# Minibinder design against the elongation factor G-binding protein C-terminal treble-clef zinc-finger domain-containing protein

Target sequence: MKPLSAAEIRSSIVNATAEEIARMPLPGLHETIWDEREYLGWRDPQVTQRGYIVFWRGDTPLGMVLRAATRGPGRSMSAFCSLCRTQQPAHQVSLFSVPKAGQAGRDGNTVGTYICSDLACSTLIRILPPPSQMQPNPAAEMVVTRGAGLLARLEGFTNEVLKPAE

Starting binder: EELKKEFEKLGEGLFELLMKFLEQNPDKDLPFFDSSKKEKGEAGELKNRMKAIAKVMGISEEEVYRKALEAVQ

All structures and binding effects described here were computed rather than measured.

## Round 1: F33L

The loop edit F33L was predicted to impair binding. The binder's F33 had packed against target L95, G112, T113 and Y114. Leucine kept L95, G112 and the backbone hydrogen bond with G112, but no longer reached T113 or Y114. The broad aromatic ring probably covered these strand residues better, and the starting design remained the incumbent.

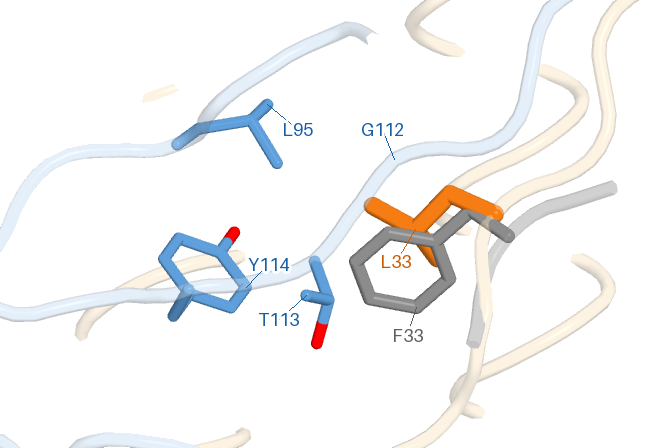
F33L near target L95, G112, T113 and Y114, with the old side chain gray, the new one orange and target residues blue. Dashes in these pictures mark polar contacts in a single prediction; the description keeps to bonds found in a majority of the models.

## Round 2: E16N

E16N, in the binder's first helix, was predicted to be neutral and was not kept. Glutamate had packed against target R75 and S76 and hydrogen-bonded to their backbone. The shorter asparagine lost the packing but preserved the hydrogen bonding, suggesting that neither length nor negative charge mattered much here.

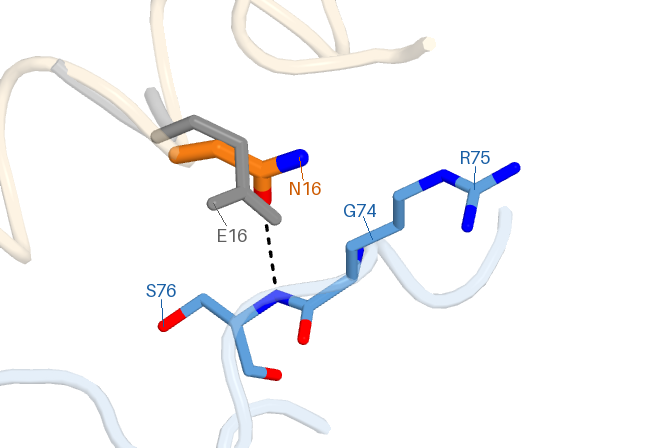
E16N beside target G74, R75 and S76.

## Round 3: L18Q

With L18Q in the first helix, the binder was predicted to bind far more weakly. Leucine had rested against target Y114, whereas the glutamine variant could not be placed reliably on the target. A polar amide may have been a poor partner for that ring, or may have unsettled the binder's fold. L18 stayed.

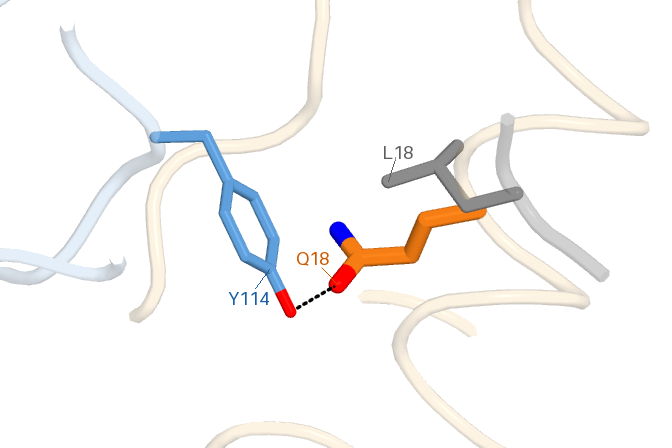
L18Q next to target Y114.

## Round 4: L18F and D27F

Combining L18F with the loop edit D27F had a strongly negative predicted effect. In the incumbent, L18 contacted target Y114 and D27 only grazed target R85. The variant had no dependable binding geometry. Crowding at position 18 and an exposed ring at 27 were both possible causes, but could not be separated. Both edits were dropped.

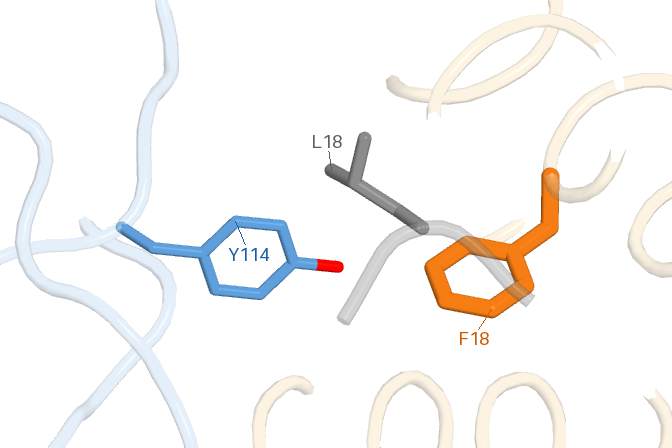
L18F near target Y114, with the variant superimposed on the earlier design's pose.

## Round 5: F15I

F15I, in the first helix, was expected to enhance affinity and became the incumbent. Phenylalanine had contacted target S76, A79, A90 and Y114, while isoleucine touched only P73. Binder E12 gained packing on target R75, and binder L22 gained packing and a backbone hydrogen bond with target R85. Binder E16 lost its contacts with S76 and its packing on R75. Removing the ring may have let the helix settle differently, although the contacts alone did not explain the gain.

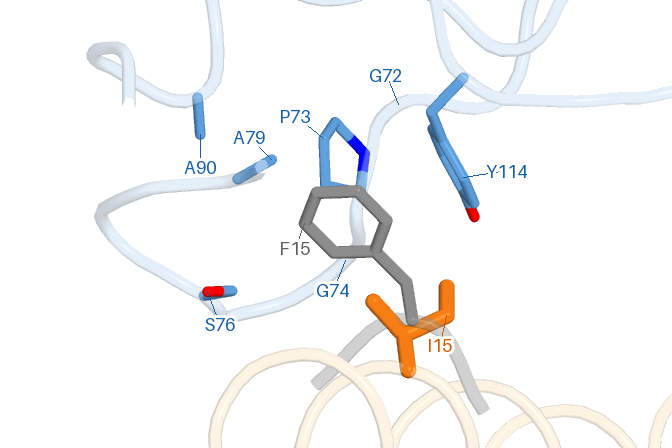
F15I with target G72, P73, G74, S76, A79, A90 and Y114.

## Round 6: L22M

The predicted effect of L22M, late in the first helix, was positive, and it was carried forward. Like leucine, methionine packed against target F80 and R85 and hydrogen-bonded to R85 through its backbone. Elsewhere, binder L30 lost contact with target C81, and binder K37 lost its backbone hydrogen bond to target N109. No new contact accounted for the result, though a flexible, unbranched side chain may have fitted more comfortably.

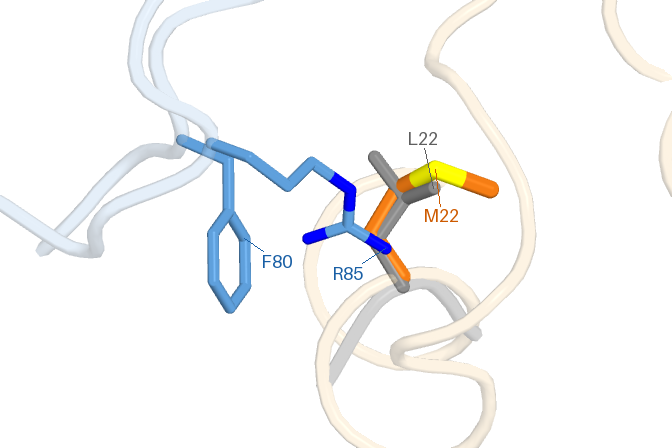
L22M beside target F80 and R85.

## Round 7: M22Q

M22Q was predicted to be highly deleterious, so methionine stayed. Where M22 had lain against target F80 and R85, glutamine left the whole complex uncertain. The two side chains are similar in length, so polarity was the likely problem: both leucine and methionine had offered F80 a nonpolar surface.

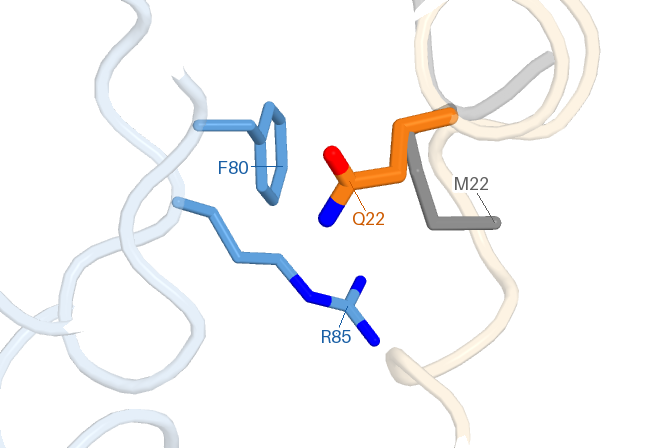
M22Q near target F80 and R85.

## Round 8: E12Q and I15E

Together, the first-helix edits E12Q and I15E were predicted to improve binding, and both entered the incumbent. Position 12 exchanged packing on target R75 for a hydrogen bond to the backbone of target P73. Position 15 left P73, formed a salt bridge with target R71, and both packed against and hydrogen-bonded to target Y114.

Binder L30 and R49 also gained contacts with Y114, and binder D34 gained a salt bridge with target K100. A carboxylate plausibly suited the neighboring arginine and tyrosine hydroxyl, but neither edit was tested alone.

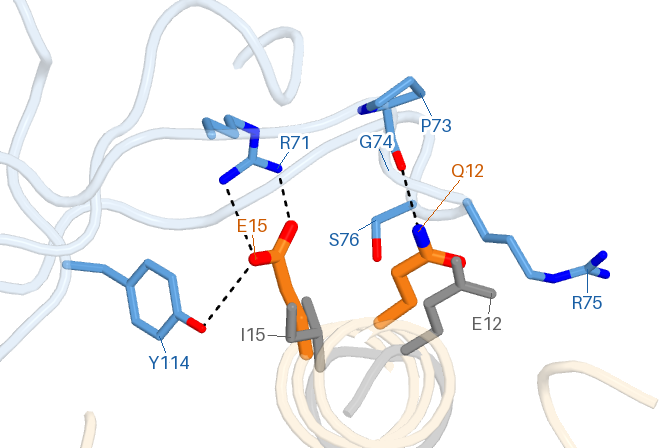
I15E and E12Q among target R71, P73, G74, R75, S76 and Y114.

## Round 9: S35T

The binder carrying the loop edit S35T was predicted to bind more tightly and replaced the incumbent. Threonine preserved serine's hydrogen bonding with target T110, extended it through the backbone, and also hydrogen-bonded to target S97. Binder S36 formed hydrogen bonds with T110, and binder F33 regained packing on target T113.

Binder D34 lost its salt bridge with target K100 but also moved away from the like-charged target E160, and binder R49 lost its hydrogen bond to target Y114. Threonine's branching may have favored an extended loop along the target strand.

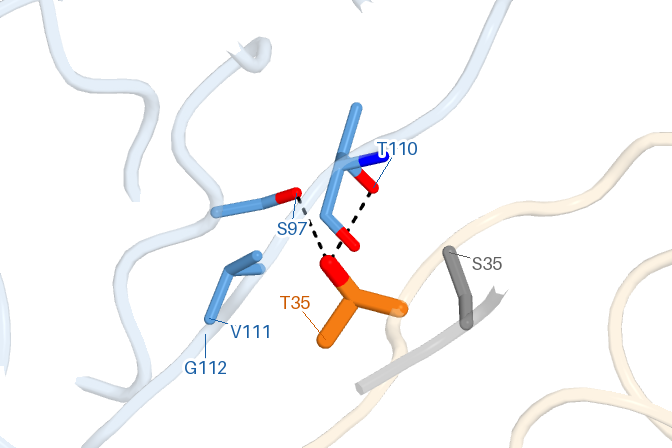
S35T with target S97, T110, V111 and G112, with the old binder superimposed on the new pose.

## Round 10: L30I and S36F

The loop edits L30I and S36F were jointly expected to reduce affinity sharply, and neither was kept. L30 had packed against target F80, S82, R85 and Y114, and S36 had hydrogen-bonded with target T110. The variant's placement was too uncertain to interpret. Altered branching at 30 or a bulky ring replacing the hydroxyl at 36 could have been responsible.

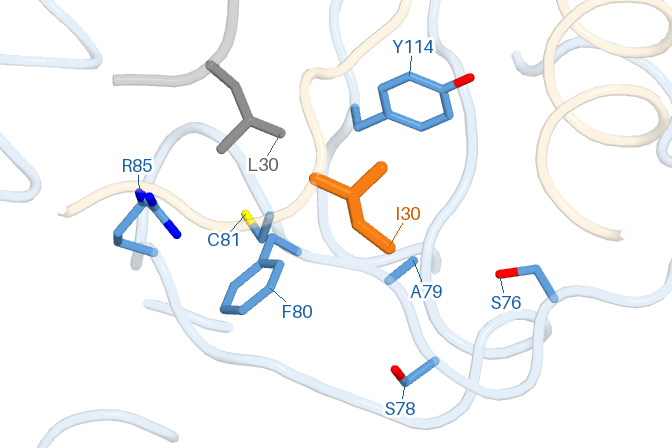
L30I near target S76, S78, A79, F80, C81, R85 and Y114, with the variant overlaid on the earlier design's pose.

## Round 11: R49K

R49K, in the second helix, had a neutral predicted effect, leaving the incumbent unchanged. Arginine had packed against target L95, whereas lysine only brushed L95 and Y114. Binder E16 regained contacts with target S76, while binder E15 lost its hydrogen bond to Y114 and binder F33 its packing on target T113. These shifts may have offset one another.

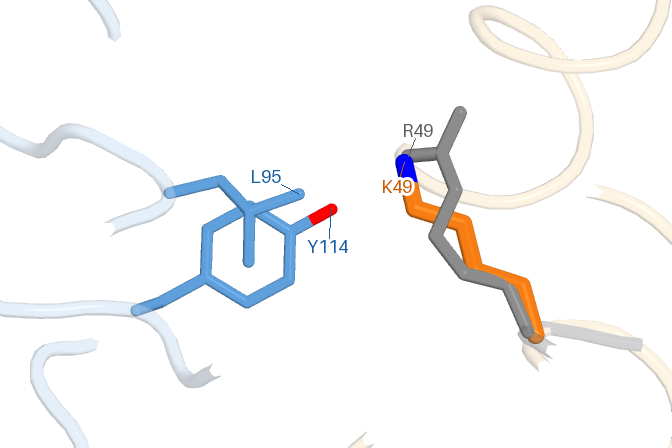
R49K beside target L95 and Y114.

## Round 12: Q12M

Q12M was predicted to leave binding about the same and was not adopted. By then, this first-helix glutamine made only glancing contact with target P73 and R75. Methionine packed against target G74 and R75, while binder F33 lost contact with target T113. Position 12 appeared peripheral enough to accept polar or nonpolar side chains.

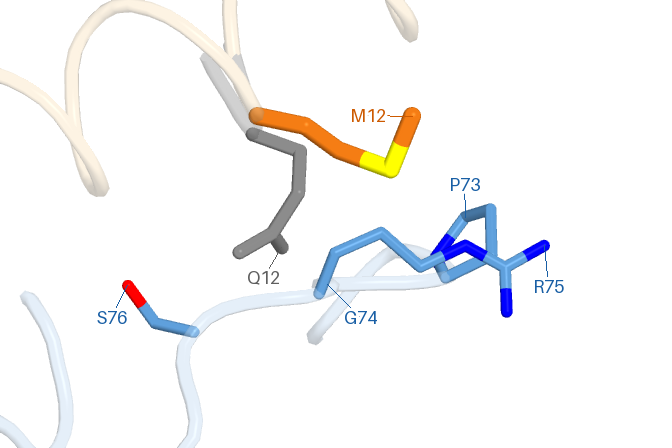
Q12M along target P73, G74, R75 and S76.

## Round 13: M19S

For M19S in the first helix, the predicted effect was negative, and the edit was discarded. Methionine had packed against target A79, F80 and Y114. Serine replaced all of this with a hydrogen bond to the backbone of target S78, and binder E15 lost its hydrogen bond to Y114. The new polar contact apparently did not compensate for the uncovered hydrophobic patch.

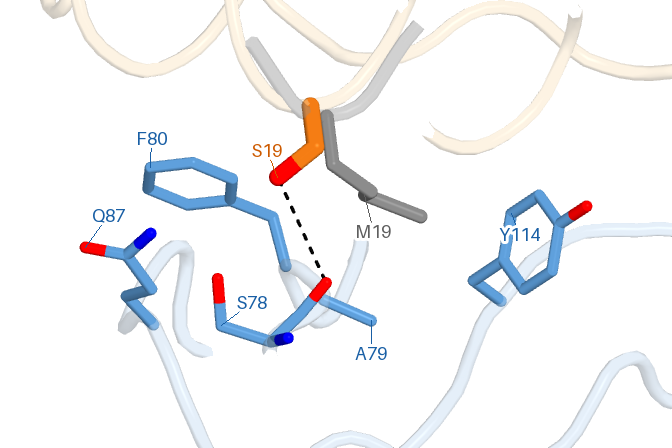
M19S with target S78, A79, F80, Q87 and Y114.

## Round 14: M19Y

M19Y was predicted to impair binding severely, so M19 was retained. Tyrosine touched the same target residues, A79, F80 and Y114, but packing was lost elsewhere: binder F33 from target T113, binder K38 from target G108, and binder R49 from target L95. The rigid ring may have shifted the binder. Taken with serine, this suggested that the site needed a medium-sized, flexible hydrophobic residue.

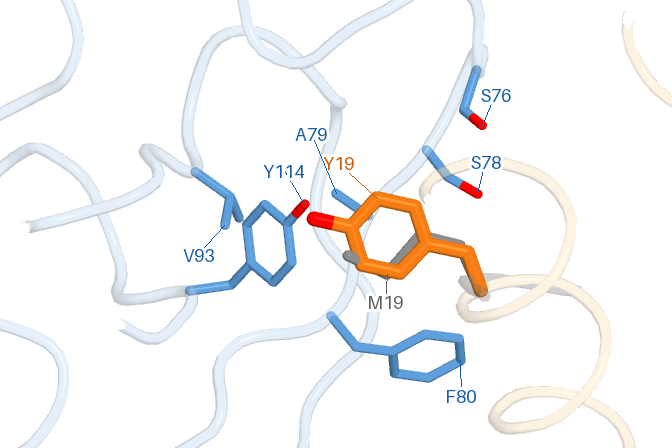
M19Y among target S76, S78, A79, F80, V93 and Y114.

## Round 15: L30M and K38S

The variant with loop edits L30M and K38S was predicted to bind more weakly and was set aside. Methionine kept leucine's contacts with target F80, S82 and Y114 but not R85. K38 had packed on target G108 and hydrogen-bonded to target N109, whereas serine made no lasting contact.

Binder T35 lost hydrogen bonds to target S97 and T110, and binder F33 left target T113. Binder S36 gained packing on N109, and binder D34 again approached both target K100 and the like-charged E160. The loop seemed to have loosened, but either edit could have caused this.

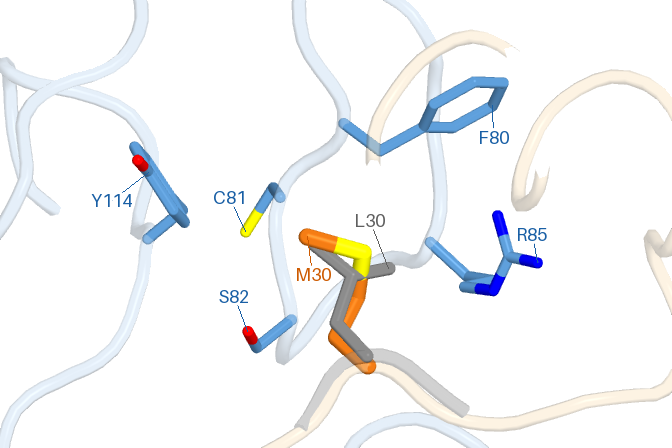
L30M beside target F80, C81, S82, R85 and Y114.

## Round 16: L30G

L30G was expected to reduce affinity greatly and was not kept. Glycine removed the side chain that had bridged target F80, S82, R85 and Y114, and no trustworthy bound arrangement emerged. Lost hydrophobic packing and a more flexible loop probably both contributed.

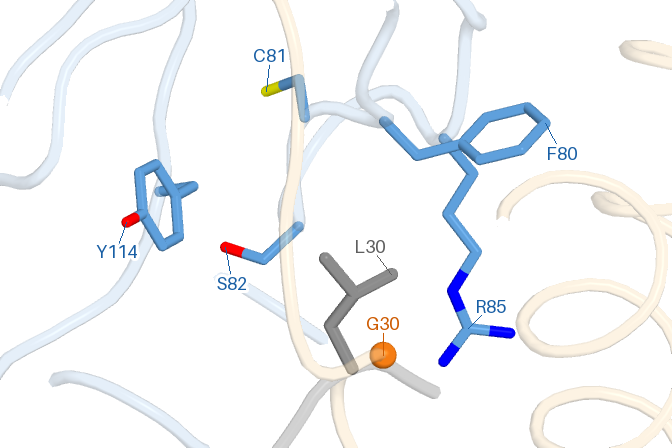
L30G near target F80, C81, S82, R85 and Y114.

## Round 17: F32E

The loop edit F32E was predicted to be deleterious, and the incumbent stood. Phenylalanine had spanned target T113 and the helix residues G156, F157 and E160. Glutamate kept only F157 and E160, and binder F33 also lost T113. Replacing a ring with a negative charge beside E160 probably cost packing and added repulsion.

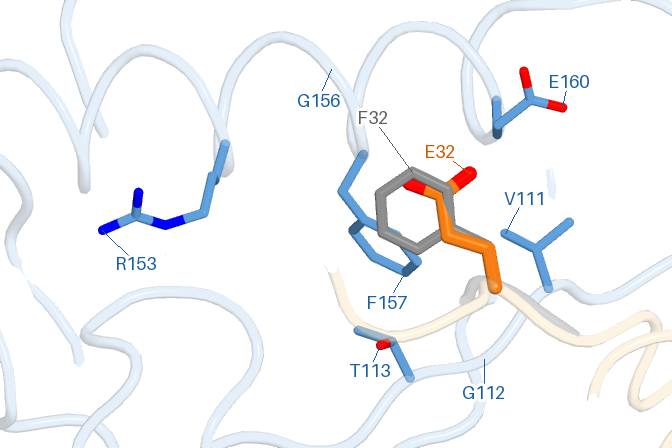
F32E with target V111, G112, T113, R153, G156, F157 and E160.

## The final design and what the target wants

The best design was the one reached in round 9: EELKKEFEKLGQGLEELLMKFMEQNPDKDLPFFDTSKKEKGEAGELKNRMKAIAKVMGISEEEVYRKALEAVQ

It differed from the start by E12Q, F15E, L22M and S35T, and was predicted to bind far more tightly, with a confidently modelled interface.

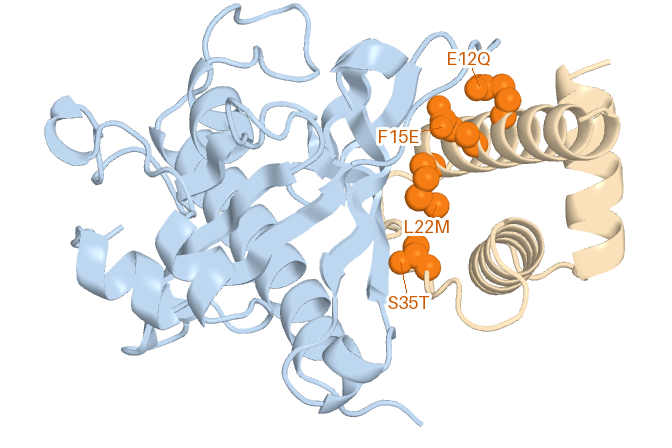
The final complex, with the target pale blue, the binder pale orange and side chains differing from the start as orange spheres.

The predictions favored nonaromatic hydrophobic side chains over target A79, F80 and Y114: leucine at binder positions 18 and 30, and methionine at 19 and 22. At 15, they favored isoleucine over phenylalanine, then glutamate in combination with Q12. That glutamate contacted target Y114 in the final model, although its salt bridge with R71 did not persist.

In the binder's loop, the predictions favored phenylalanine at 32, against target T113 and F157, and at 33, against target L95 and Y114. Threonine was preferred at 35, where it hydrogen-bonded with target S97 and T110. Backbone hydrogen bonds to target R85, T110, G112 and T113 completed this part of the interface. Binder positions 12, 16 and 49 tolerated the single edits tried.

The models argued against polar side chains at binder positions 18, 19 and 22, tyrosine at 19, glycine at 30, leucine at 33, and a negative charge at 32 beside target E160. Positions 27, 36 and 38 changed only in unfavorable pairs, so their own preferences remained unresolved.